The target is a helix-turn-helix type 11 domain-containing protein from Gammaproteobacteria.

Target sequence, possibly a single domain: MTSKPSKTQTSFLRRLLVAHLIENDCNTVLKIVKATGMPRRTAQDTIKALHEIEVIIEQYSKGKYRVIDWGAVNKVWIENNLTHVCNVLSYPCVELELNRRTLE

Starting nanobody, numbered sequentially: QVQLQESGGGLVQAGGSLRLSCAASGSTDGITDMGWYRQAPGKLRELVAAIDTDGDTIYADSVKGRFTISRDNAKNTVYLQMNSLKAEDTAVYYCNAAANEDGDYREYWGQGTQVTVSS

All structures and binding outcomes here are computed predictions, not experimental measurements.

## Round 1: D54→N

Binder D54, in CDR2, packs against target K31 and K64 and forms salt bridges with them. Grafting D54→N onto the starting sequence leaves its predicted grip about unchanged, and the mutation is not kept. Asparagine still touches K64 but loses the salt bridges, a loss this sequence appears to tolerate.

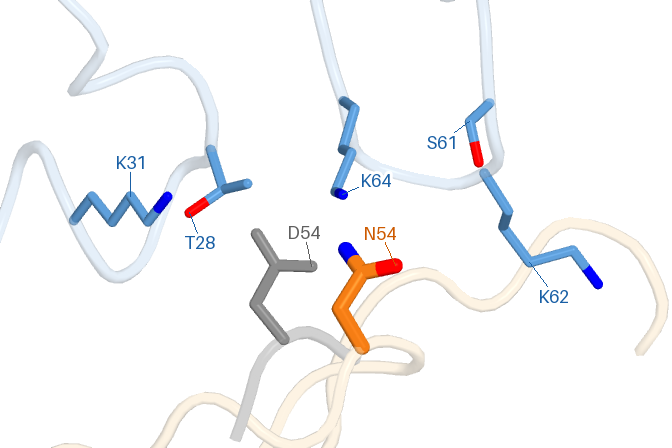
D54→N near target K31 and K64, with the old side chain gray, the new one orange and target residues blue. Each close-up shows one of several predicted models, with close polar atoms joined by dashes; only those that persist from model to model count as bonds in the text.

## Round 2: E107→Y

In CDR3, binder E107 forms a salt bridge with target R41. E107→Y greatly weakens predicted affinity and is discarded. No reliable binding pose emerges, possibly because a bulky, neutral ring cannot replace the charge pairing.

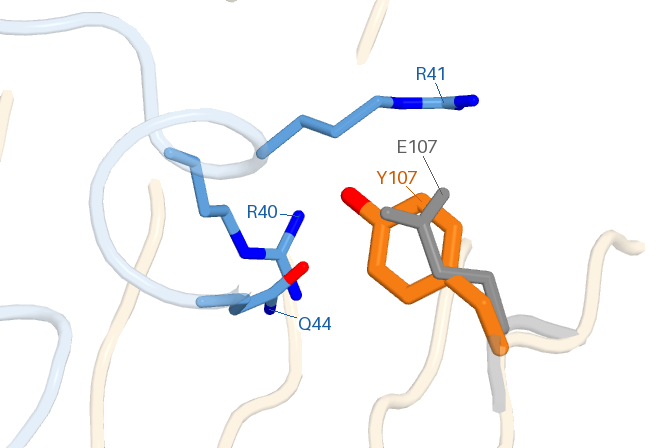
E107→Y laid onto the parent's pose, near target R40, R41 and Q44.

## Round 3: D33→M

Binder D33, in CDR1, lies against target L30 and forms a salt bridge with R40. With D33→M, the nanobody is predicted to bind far worse, so aspartate stays. The model cannot place the variant confidently. Methionine could suit the leucine, but it leaves the arginine without its acidic partner.

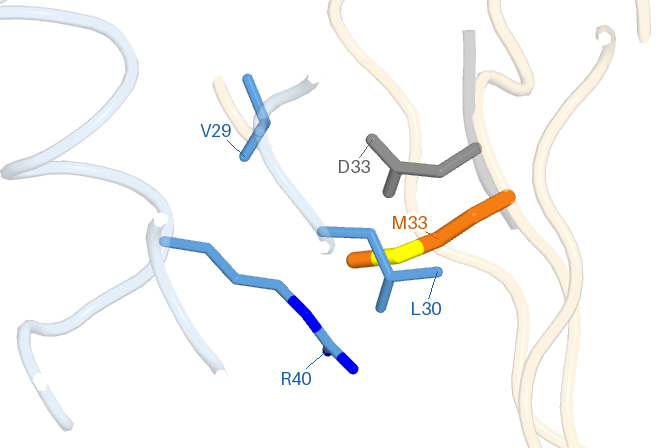
D33→M beside target V29, L30 and R40.

## Round 4: D52→V

CDR2 residue D52 hydrogen-bonds to target T28 and rests on target L30. The computed outcome of D52→V is a loss of engagement, and it is rejected. Valine touches T28 but cannot hydrogen-bond through its side chain. Neighboring contacts also shift, with binder D54 losing its salt bridge to K31, suggesting that D52 helps position the loop.

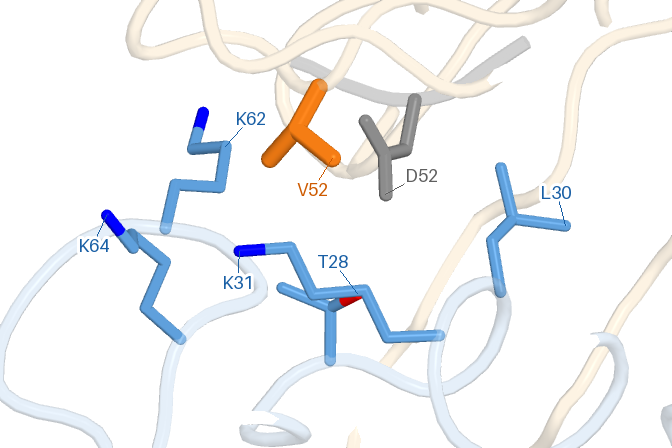
D52→V among target T28, L30, K31, K62 and K64.

## Round 5: D29→E

Binder D29, in CDR1, only grazes target K62. D29→E seems inconsequential for predicted binding and is not retained. The longer glutamate remains just as peripheral, which probably explains the indifference.

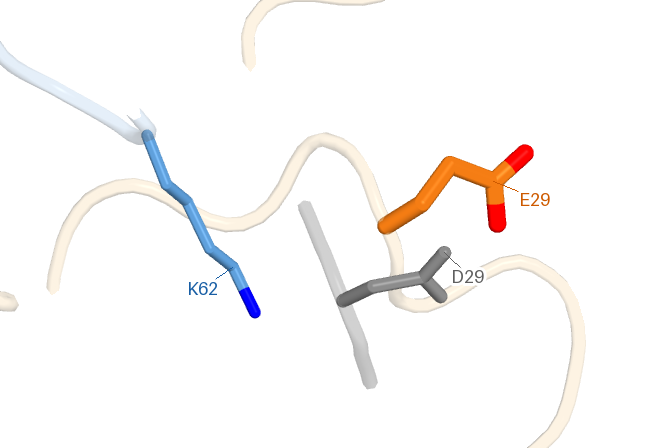
D29→E near target K62.

## Round 6: T28→D

The binder's T28, also in CDR1, has marginal contact with target K62. Introducing T28→D leaves the modelled grip much as it was, and the parent sequence stands. The added charge finds no salt bridge, apparently sitting too far from the lysine.

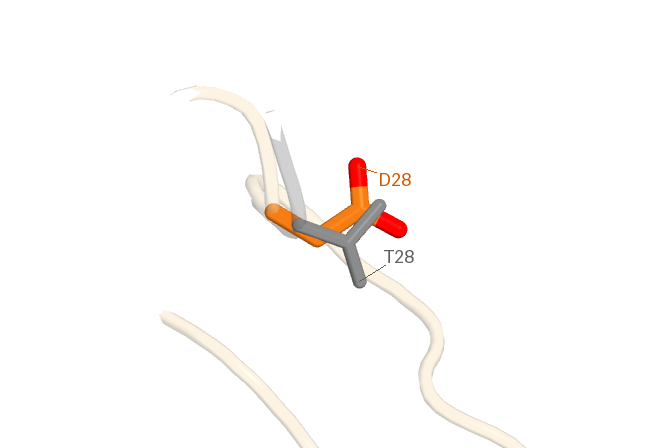
T28→D, with no target residue close enough to be drawn.

## Round 7: I58→Q

Binder I58, in CDR2, packs against L30, V33 and K34 on a target helix. I58→Q weakens predicted affinity and is dropped. The pose becomes uncertain; a polar amide likely matches this largely nonpolar patch poorly.

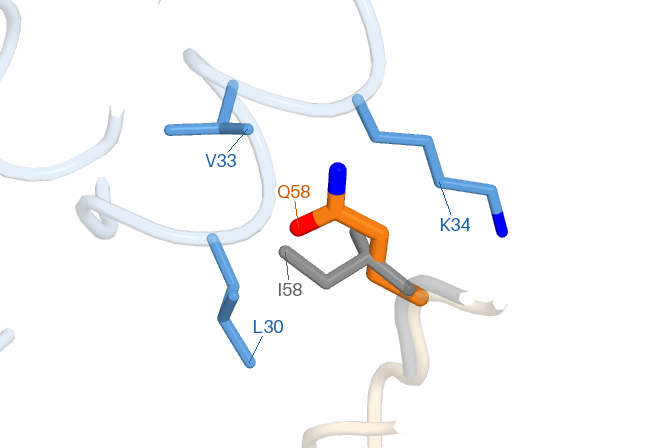
I58→Q beside target L30, V33 and K34.

## Round 8: I58→V

I58→V shortens the same binder side chain, which covers target L30, V33 and K34. The nanobody is predicted to bind about as well as before, and isoleucine stays. Valine loses L30 but holds V33 and K34. Alongside the glutamine result, this suggests that hydrophobic character matters more here than exact size.

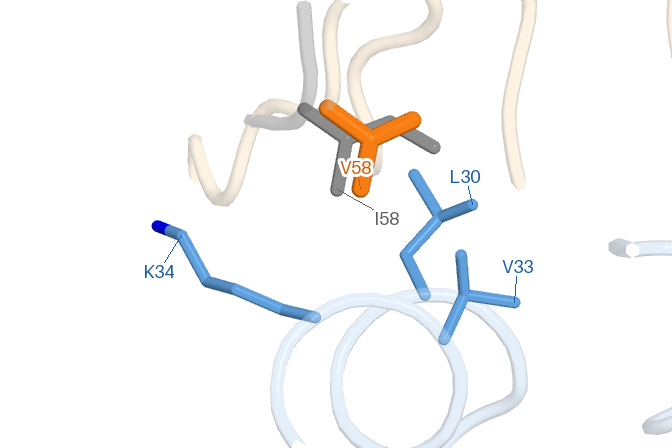
I58→V beside target L30, V33 and K34.

## Round 9: N100→Q

In CDR3, binder N100 touches target Q59 and hydrogen-bonds to Y65. N100→Q brings essentially no change in computed engagement and is not adopted. Glutamine gives up the Q59 contact but preserves the bond to Y65, so either amide seems adequate.

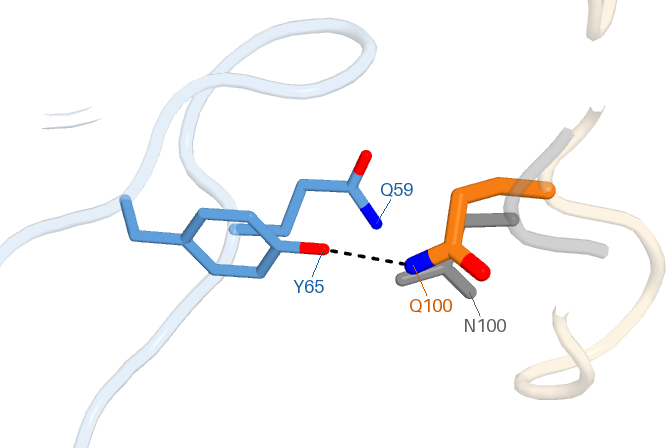
N100→Q near target Q59 and Y65.

## Round 10: T32→G

Binder T32, in CDR1, sits against G63 in a target loop. T32→G appears favorable to predicted binding and enters the parent sequence. Glycine itself only skims K62 and G63, but binder D52 now packs against target T28, and the N100 backbone hydrogen-bonds to Q59. Binder Y105 loses its packing on Q44. Removing the side chain may let the surrounding loops settle more closely.

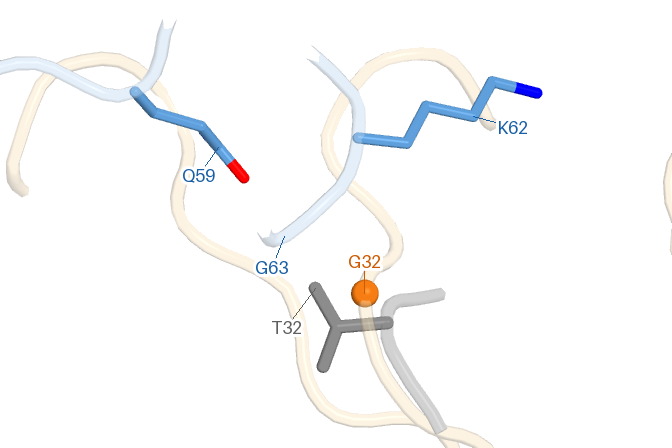
T32→G near target Q59, K62 and G63.

## Round 11: G30→L and N96→A

Binder G30, in CDR1, lightly touches target Q59, while N96, in CDR3, hydrogen-bonds to R40. Grafting G30→L and N96→A together onto the parent sequence improves its predicted grip, and both are carried forward. The leucine remains peripheral and the alanine makes no stable contact. Elsewhere, binder D104 gains a salt bridge with K48, and Y105 trades packing on K48 for V29 and Q44. A repositioned CDR3 may explain the gain, but neither mutation can be credited alone.

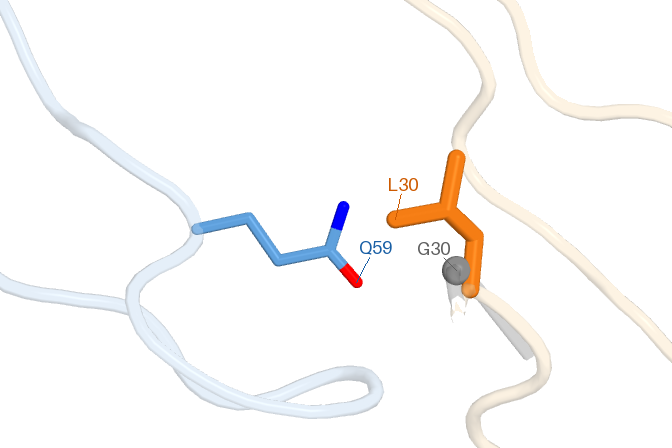
G30→L near target Q59.

## Round 12: D54→M

D54→M replaces the CDR2 aspartate that pairs with target K31 and K64. Predicted affinity falls sharply, and the mutation is rejected. No dependable pose remains. A long, uncharged side chain is plausibly a poor partner for these lysines in the current parent sequence.

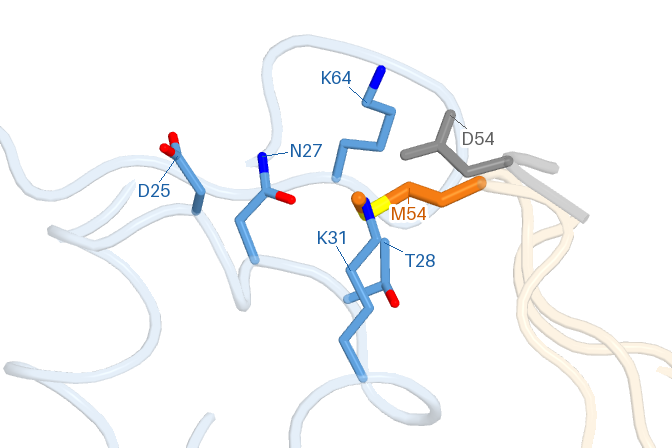
D54→M laid onto the parent's pose, near target T28, K31 and K64.

## Round 13: A50→D and I51→P

In CDR2, binder A50 packs against target L30, and I51 just brushes it. With A50→D and I51→P, the nanobody ends up binding far worse in the prediction, and neither is kept. Its placement is unresolved. Aspartate may bury a charge against the leucine, and proline may distort the backbone, but the effects cannot be separated.

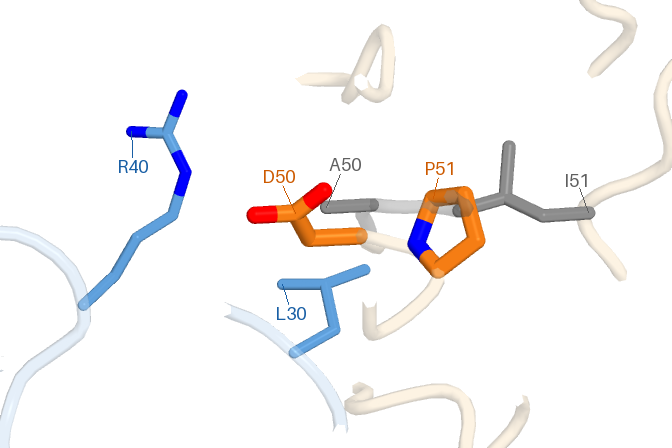
A50→D and I51→P laid onto the parent's pose, near target L30 and R40.

## Round 14: T28→W and A50→L

Binder T28 lies at the fringe of target K62, and A50 contacts target L30. The computed outcome of T28→W with A50→L is a large loss, and the pair is discarded. Tryptophan stays peripheral and leucine still meets L30. However, binder I58 loses K34, Y105 loses V29, and the N100 backbone bond to Q59 disappears. Extra bulk at position 50 may displace the binder, although the tryptophan could also contribute.

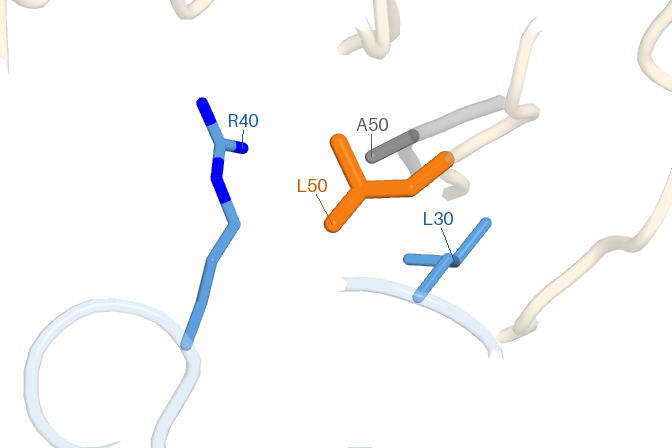
A50→L beside target L30 and R40.

## Round 15: D54→N

D54→N again removes the binder charge facing target K31 and K64, now in a parent sequence containing T32→G, G30→L and N96→A. It seems strongly unfavorable to predicted binding and is rejected. The variant has no convincing pose, although the same mutation was tolerated in round 1. Reliance on this charge apparently depends on the surrounding sequence, for reasons the contacts do not reveal.

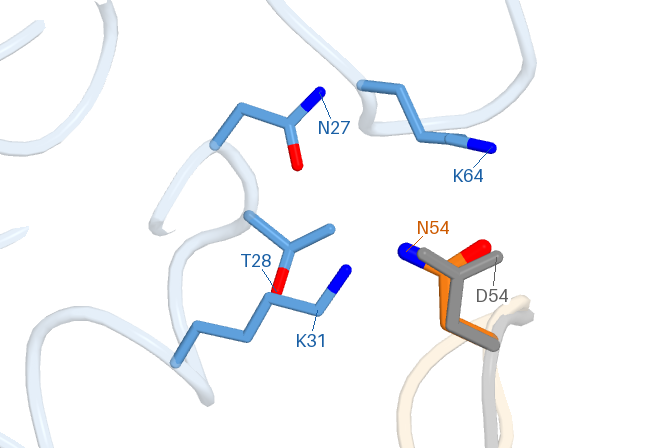
D54→N laid onto the parent's pose, near target T28, K31 and K64.

## Round 16: D33→R

Binder D33 sits against target L30 and pairs with R40. Adding D33→R greatly loosens the predicted grip, so the parent sequence is unchanged. The model finds no trustworthy arrangement. Like methionine, arginine removes the acidic partner of R40, and it probably adds repulsion and crowding.

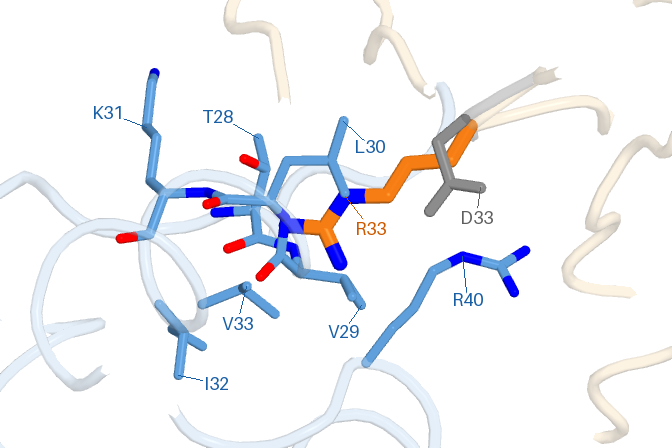
D33→R laid onto the parent's pose, near target V29, L30 and R40.

## Round 17: I31→K and T53→E

Binder I31, in CDR1, grazes target K62 and G63, while T53, in CDR2, hydrogen-bonds to the K62 backbone. Combining I31→K and T53→E severely weakens predicted affinity, and both are dropped. The complex cannot be modelled with confidence. The new lysine approaches an already positive loop, and glutamate may be too long to preserve the backbone bond; either could be responsible.

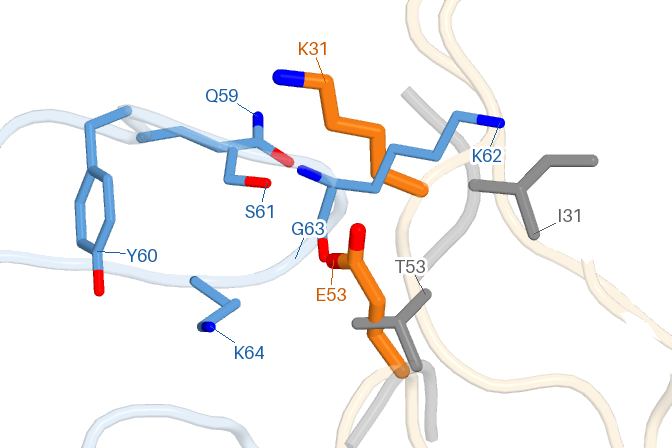
T53→E and I31→K laid onto the parent's pose, near target K62, G63 and K64.

## Round 18: L30→K

The binder's L30, introduced in round 11, makes only glancing contact with target Q59. With L30→K, the nanobody is expected to bind about as well as before, and leucine stays. Lysine is equally marginal, suggesting that this position does not need a hydrophobic side chain.

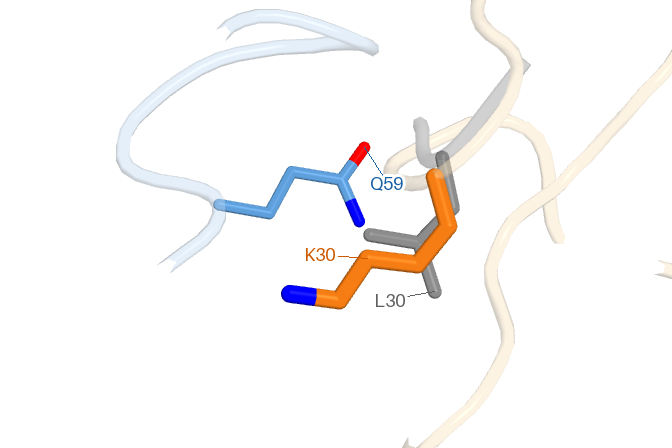
Binder L30→K near target Q59.

## Round 19: A98→F

In CDR3, binder A98 scarcely reaches target R40 and Q44. A98→F improves computed engagement and is kept. Phenylalanine packs against R40, plausibly through a cation–π interaction. Binder D33 adds packing on R40 and a hydrogen bond to the target L30 backbone, and D52 gains a salt bridge with K31. These gains apparently outweigh the lost contacts of binder Y37 with R40, D104 with K48 and Y105 with V29.

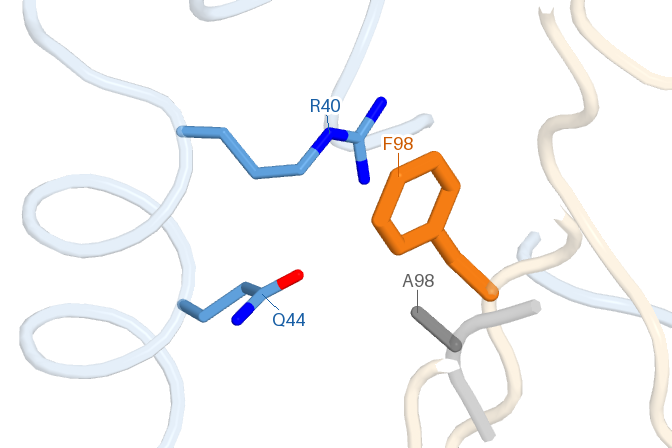
A98→F beside target R40 and Q44.

## Final design

The best design carries G30→L, T32→G, N96→A and A98→F. It has a confidently modelled interface and is predicted to bind far better than the starting nanobody.

Final sequence: QVQLQESGGGLVQAGGSLRLSCAASGSTDLIGDMGWYRQAPGKLRELVAAIDTDGDTIYADSVKGRFTISRDNAKNTVYLQMNSLKAEDTAVYYCAAFANEDGDYREYWGQGTQVTVSS

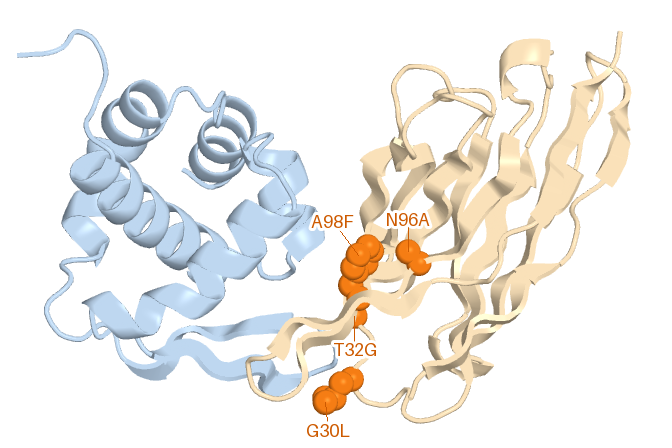
The final complex, with the target pale blue, the binder pale orange and side chains that differ from the start as orange spheres.

## What the target wants

The predictions favor acidic side chains against this target's basic surface. Binder D33 pairs with R40, D52 with K31, D54 with K31 and K64, and D56 with K34. Target R40 also accommodates an aromatic neighbor at binder position 98, while the patch formed by target L30, V33 and K34 suits isoleucine or valine at position 58.

Polar contacts complete the modelled interface. Binder D52 hydrogen-bonds to target T28, T53 to the K62 backbone, and an amide at position 100 to Y65, with Y105 contacting Q44 and Y65. Glycine is preferred over threonine at binder position 32, whereas positions 28 to 30 tolerate some variation.

The predictions argue against replacing the aspartates at binder positions 33, 52 and 54, even though one earlier sequence tolerates asparagine at 54. They also disfavor tyrosine in place of E107 and a polar side chain at 58. Bulk or charge at 50, proline at 51, lysine at 31, glutamate at 53 and tryptophan at 28 warrant caution, although each was tested only alongside another mutation.